The starting design is an antibody Fv set against a helix-turn-helix domain-containing protein from the Burkholderia cepacia complex, covering one helix and the loop that follows it.

Target: MSKHHAHTEYFRDGLVVSPSGAELRAIRLSLSLTQPEAAKVVHVDTRTWQKWEGDERGMHPAYLELFLIKTGV

Starting design: VH: QVQLVQSGAEVKKPGASVKVSCKAFGYTFTTSVIHWVRQAPGQGLEWVGWIRIRENKTNYAQKFQGRVTMTRDTSISTAYMELSRLRSDDTAVYYCARSPVFKLFTEIWGQGTMVTVSS VL: DIQMTQSPSSVSASVGDRVTIACRASESVDKDLNWYQQRPGKAPQLLIYANILLQSGVPSRFSGSGSGTDFTLTINSLQPEDFATYYCQQLYEAPYTFGGGTKLEIK

All structures here are computed, and each mutation's effect is deduced from how a structure predictor rates the interface, not from measurement. Numbering runs sequentially along each chain; binder residues are marked VH or VL, and unmarked residues belong to the target.

VL lies along the helix, where VL D30 forms a salt bridge with R25, and VL D32 with both R25 and R28. On the loop, VH H35 hydrogen-bonds to S32, and VH R52 to the backbone of L31 and S32. VH R54 reaches the backbone of K70 and T71, while CDR-H3 meets Y10, E23, A26 and S30.

The first mutant, VH K57->H/VH S99->I/VL L53->W, replaces residues that graze E37, rest on S30 and rest on A22, respectively. Predicted affinity falls sharply, and no reliable pose emerges. The larger isoleucine or tryptophan may crowd the helix, but their effects cannot be separated.

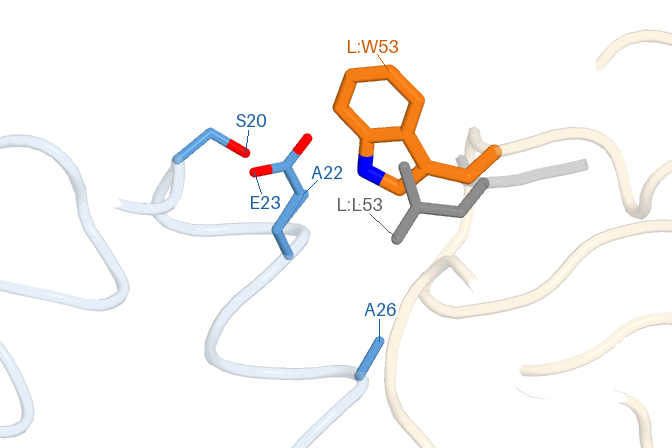
VL L53->W is overlaid on the earlier pose near A22 and A26, with the old side chain gray, the new one orange and target residues blue. Dashes in these pictures mark polar contacts in a single prediction; the text counts only contacts that most of the models share.

In VH L104->H/VL L91->F, the first leucine packs against Y10 and the second brushes L29. The pair is predicted to weaken binding greatly. The complex cannot be modelled with confidence, so no contacts explain the loss.

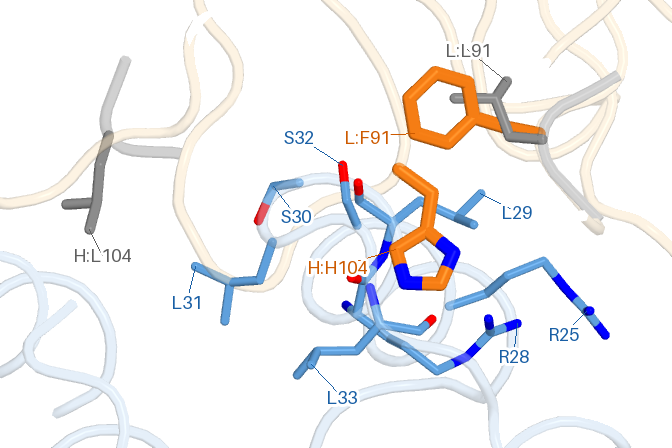
VH L104->H/VL L91->F is overlaid on the earlier pose near R28, L29 and S30.

VH K103->F removes a lysine that forms a salt bridge with E23. Predicted affinity is lower, and the pose becomes uncertain. The charge pair probably helps position CDR-H3 in the starting design.

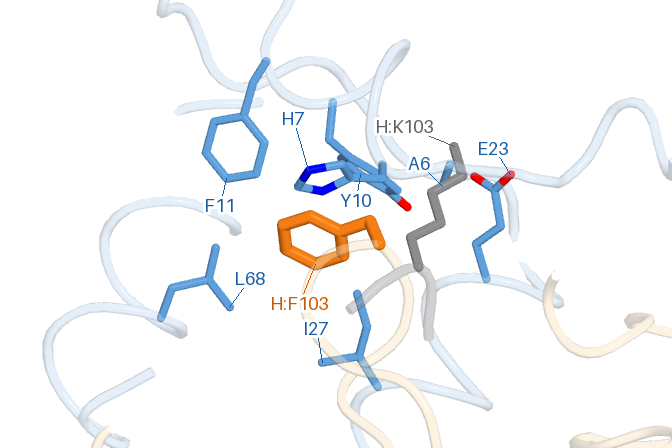
VH K103->F is shown with Y10, E23 and I27.

VH R52->M/VL D30->Q alters the arginine bonded to the L31 and S32 backbone and the aspartate paired with R25. This mutant is far inferior by the score and has no dependable pose. Methionine cannot donate those hydrogen bonds and glutamine has no charge, so either loss could be responsible.

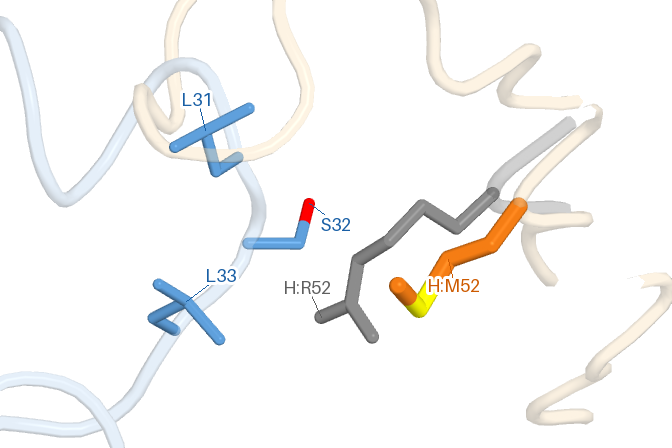
VH R52->M is overlaid on the earlier pose beside L31, S32 and L33.

VH H35->D/VH L104->I/VL Y49->H changes residues contacting S32, Y10 and A26, respectively. Predicted affinity falls. VH I104 reaches T8, Y10, L68 and V73, and VL H49 stays on A26, but VH D35 has no lasting contact. Losing the S32 hydrogen bond may outweigh the added packing.

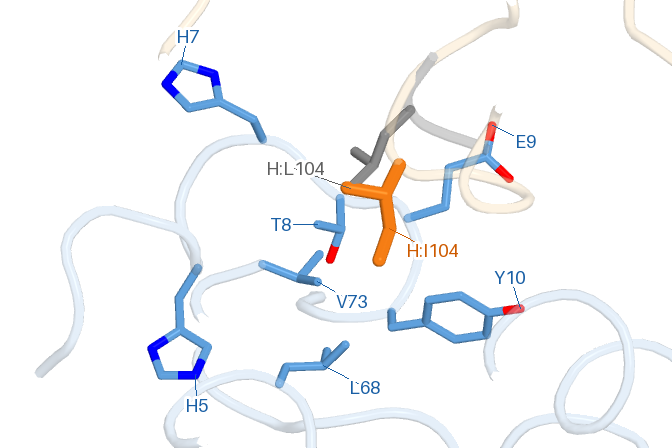
VH L104->I appears among T8, Y10, L68 and V73.

VH V101->N puts an amide in place of a valine that lies against S30. The mutation is predicted to strengthen binding, and this becomes the best design so far. The asparagine only skims S30, but VH F102 leaves E23 for I27, L68 and V73, and VH K103 loses its salt bridge. The gain probably comes from seating the neighboring ring on a hydrophobic patch.

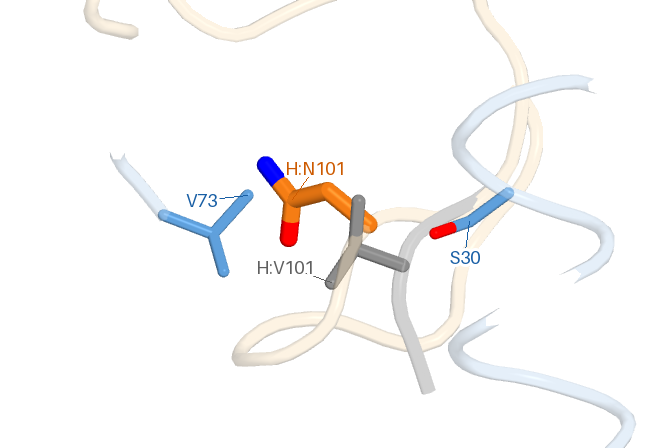
VH V101->N is shown with S30 and V73.

On that background, VH T31->S/VH S99->N/VH K103->F replaces residues that graze G72, pack against S30 and graze T8, respectively. Predicted affinity rises, and all three are kept. In a shifted pose, VH S31 hydrogen-bonds to the G72 backbone, VH N99 lightly touches L29 and S30, and VH F103 covers Y10, I27 and L68, taking the latter two from VH F102. VH H35 and VH R54 also gain hydrogen bonds. No single mutation can be credited, though phenylalanine may now be acceptable because there is no salt bridge left to lose.

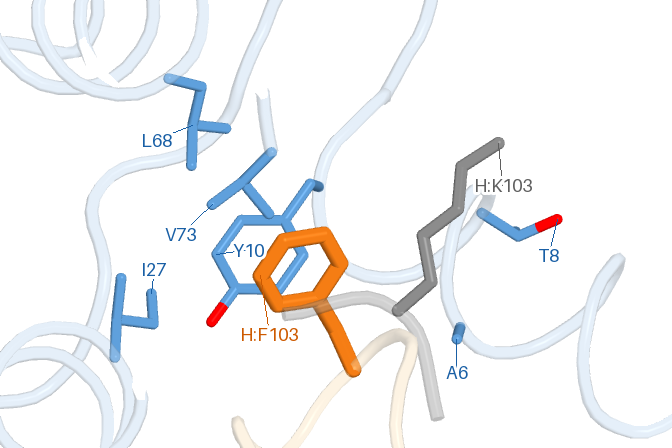
VH K103->F is shown with Y10, I27 and L68.

VL Y96->R exchanges a tyrosine in faint contact with S32. Predicted affinity is much lower. The arginine hydrogen-bonds to S32, but VH H35 loses its own bond there, VH S31 its bond to G72, and VH R54 its packing on T71. The new interaction seems to cost more than it supplies.

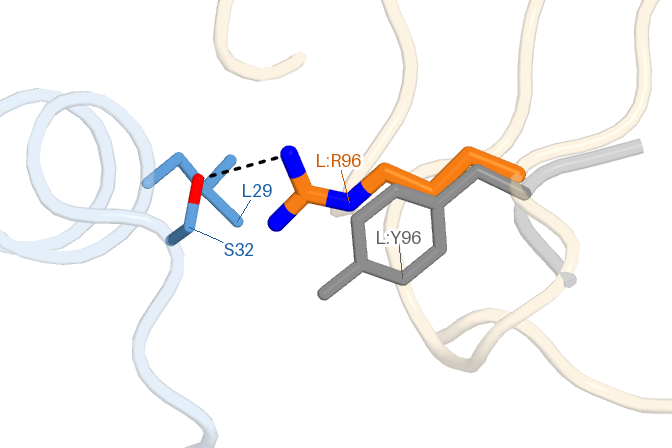
VL Y96->R appears beside L29 and S32.

VH R54->I/VH F103->K/VL K31->Y alters the arginine holding K70 through G72, the ring on the hydrophobic patch and a lysine against R25. The combination is predicted to impair binding severely. VH I54 scarcely reaches T71, and VH K103 keeps Y10 but approaches the like charge of R12. VL Y31 stays on R25, while VL D30 loses its salt bridge there. Any of these changes may contribute.

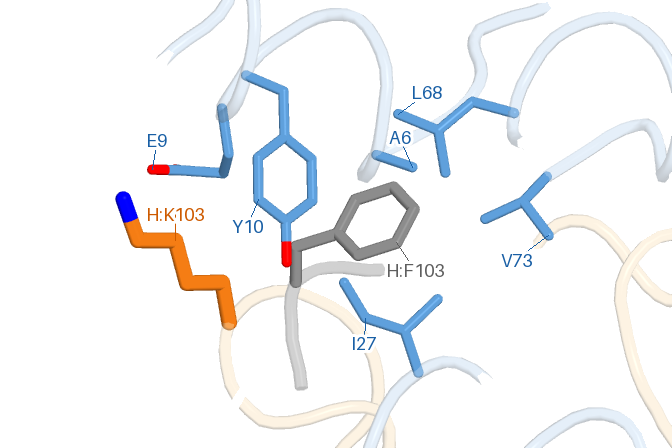
VH F103->K is shown with Y10, I27 and L68.

VH F103->E/VH E107->G replaces that same ring, along with a glutamate that has no stable target contact. Predicted affinity is higher, making this the best design so far. The pose shifts again: VH E103 merely brushes V73, VH F102 returns to I27 and L68, and VH F105 joins it on I27, although VH S31 loses its hydrogen bond. These rings may fill the patch better, perhaps helped by glycine's flexibility, but neither mutation is tested alone.

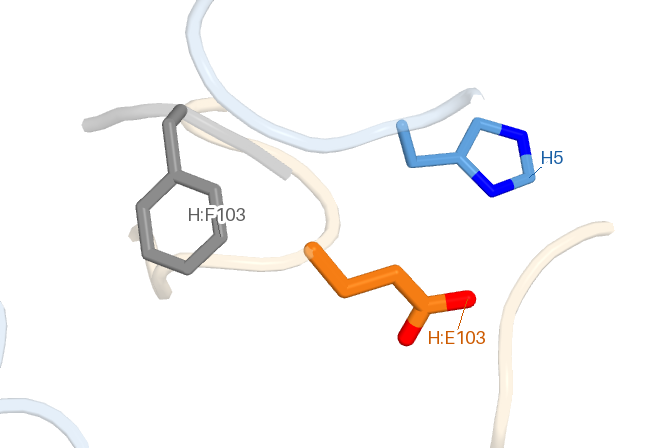
VH F103->E is shown near H5, with the old binder overlaid on the new pose.

VH F105->Y adds a hydroxyl to the ring touching H7 and I27. Predicted affinity is about the same, and the mutation is not kept. The tyrosine moves to A6 and Y10 and hydrogen-bonds to the latter, apparently an even trade.

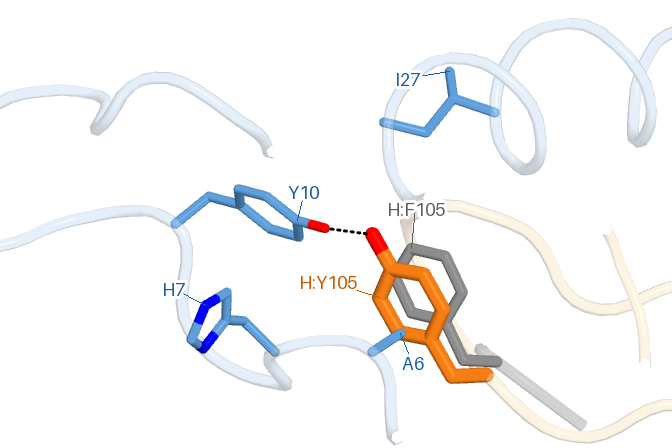
VH F105->Y appears among A6, H7, Y10 and I27.

VH F102->Y/VH F105->L changes both rings, the first of which contacts A6, Y10, F11, I27, L64 and L68. The mutant is roughly level by the score and is set aside. VH Y102 retains Y10, I27 and L68 and adds V73, while VH L105 meets T8. Either aromatic residue seems able to cover the patch.

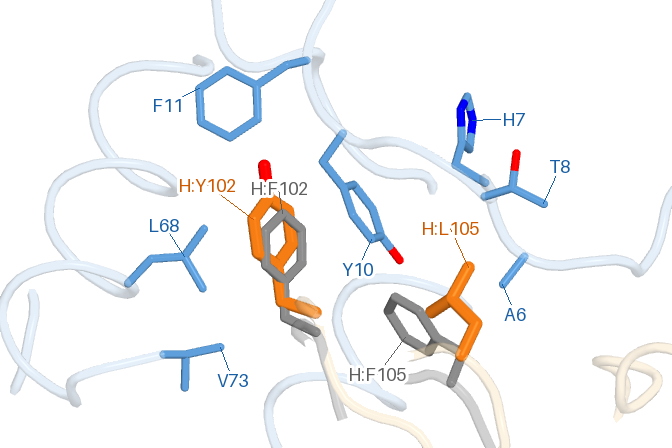
VH F102->Y/VH F105->L is shown with T8, Y10, L68 and V73.

VH F105->L alone removes the ring from H7 and I27. Predicted affinity hardly moves, so phenylalanine stays. The leucine makes only glancing contact with H7, suggesting that packing from this position matters little.

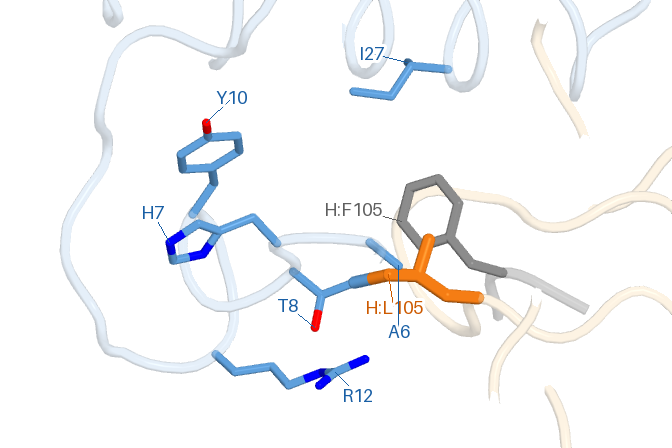
VH F105->L appears near H7, T8 and I27.

VH L104->N/VL D32->E replaces a leucine grazing H5 and the aspartate that bridges R25 and R28 and touches L29. The pair is predicted to weaken binding. VH N104 makes no steady contact, and VL E32 keeps the R28 salt bridge, but neither it nor VL D30 still forms one with R25. The longer acid may fit this charge network poorly, though the VH mutation could share the blame.

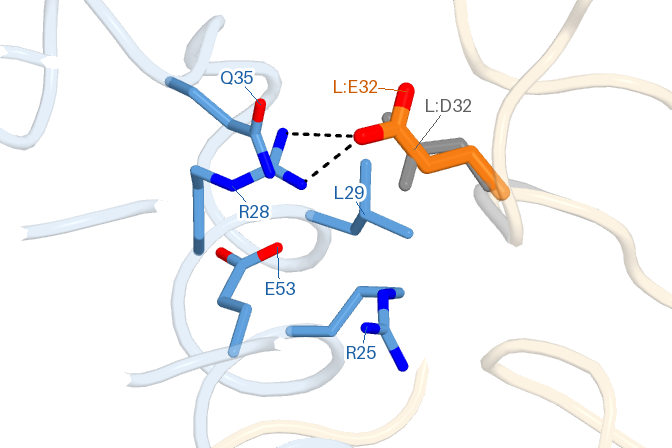
VL D32->E is shown with R25, R28 and L29.

VH V33->L enlarges a side chain resting on L31. Predicted affinity is essentially unchanged, and valine is retained. Leucine touches both L31 and S32, and VH W50 gains a hydrogen bond to S32; the contacts do not explain why no benefit follows.

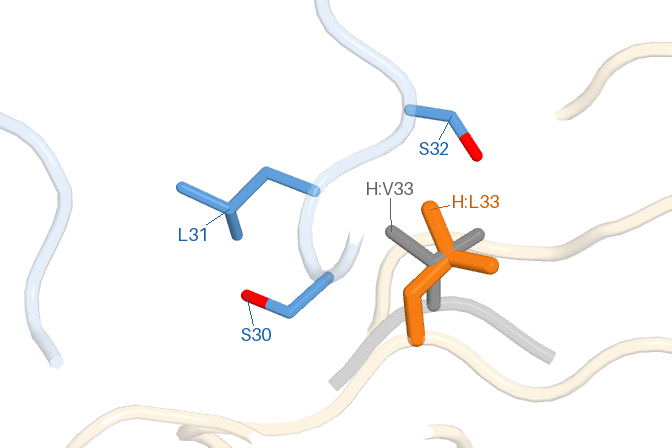
VH V33->L appears beside S30, L31 and S32.

VH F102->Y/VL A50->T/VL L91->T alters the ring on the hydrophobic patch, an alanine against R25 and A26, and a leucine on L29. Predicted affinity falls steeply, leaving no trustworthy pose. Because the tyrosine is tolerated in an earlier mutant, suspicion rests on the threonines, which may crowd the helix or cover L29 poorly.

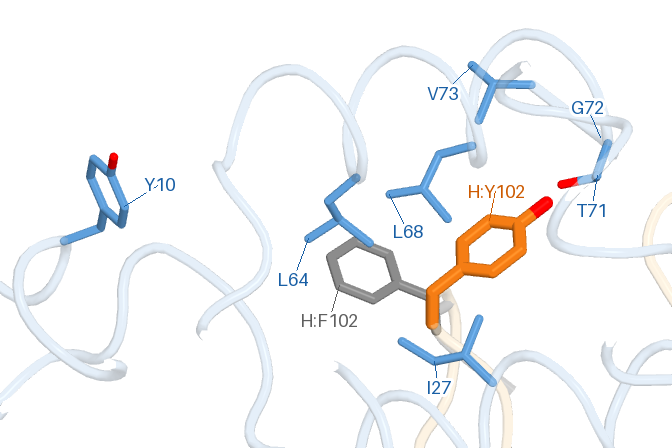
VH F102->Y is shown with Y10, I27, L64 and L68.

The best design overall carries VH T31->S/VH S99->N/VH V101->N/VH K103->E/VH E107->G. Its predicted affinity is far higher than that of the starting design, and its interface is modelled with confidence.

Final design: VH: QVQLVQSGAEVKKPGASVKVSCKAFGYTFTSSVIHWVRQAPGQGLEWVGWIRIRENKTNYAQKFQGRVTMTRDTSISTAYMELSRLRSDDTAVYYCARNPNFELFTGIWGQGTMVTVSS VL: DIQMTQSPSSVSASVGDRVTIACRASESVDKDLNWYQQRPGKAPQLLIYANILLQSGVPSRFSGSGSGTDFTLTINSLQPEDFATYYCQQLYEAPYTFGGGTKLEIK

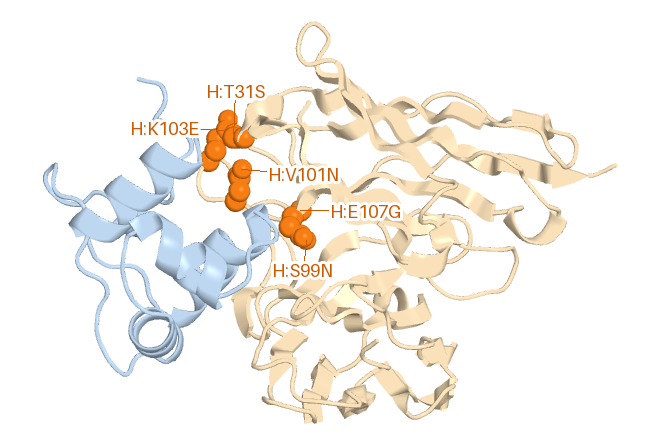
The whole final complex is shown with the target pale blue, the binder pale orange and the side chains that differ from the start as orange spheres.

Against this target, the predictions favor an aromatic ring on the patch formed by Y10, I27 and L68, supplied here by phenylalanine or tyrosine at VH 102. Nearby residues seem to matter through how they present that ring: asparagine at VH 101 helps with little contact of its own, and glutamate at VH 103 with glycine at VH 107 is favored as a pair. The predictions also favor aspartates at VL 30 and VL 32 facing R25 and R28, histidine at VH 35 for S32, and arginines at VH 52 and VH 54 to hydrogen-bond with the target backbone, although this evidence comes from combined mutations.

VH 33 accepts leucine and VH 105 accepts leucine or tyrosine, without predicted gain. The predictions argue against arginine at VL 96, against combinations that strip the salt bridges from R25 and, less certainly, against altering VL A50, VL L53 and VL L91 where they meet the helix.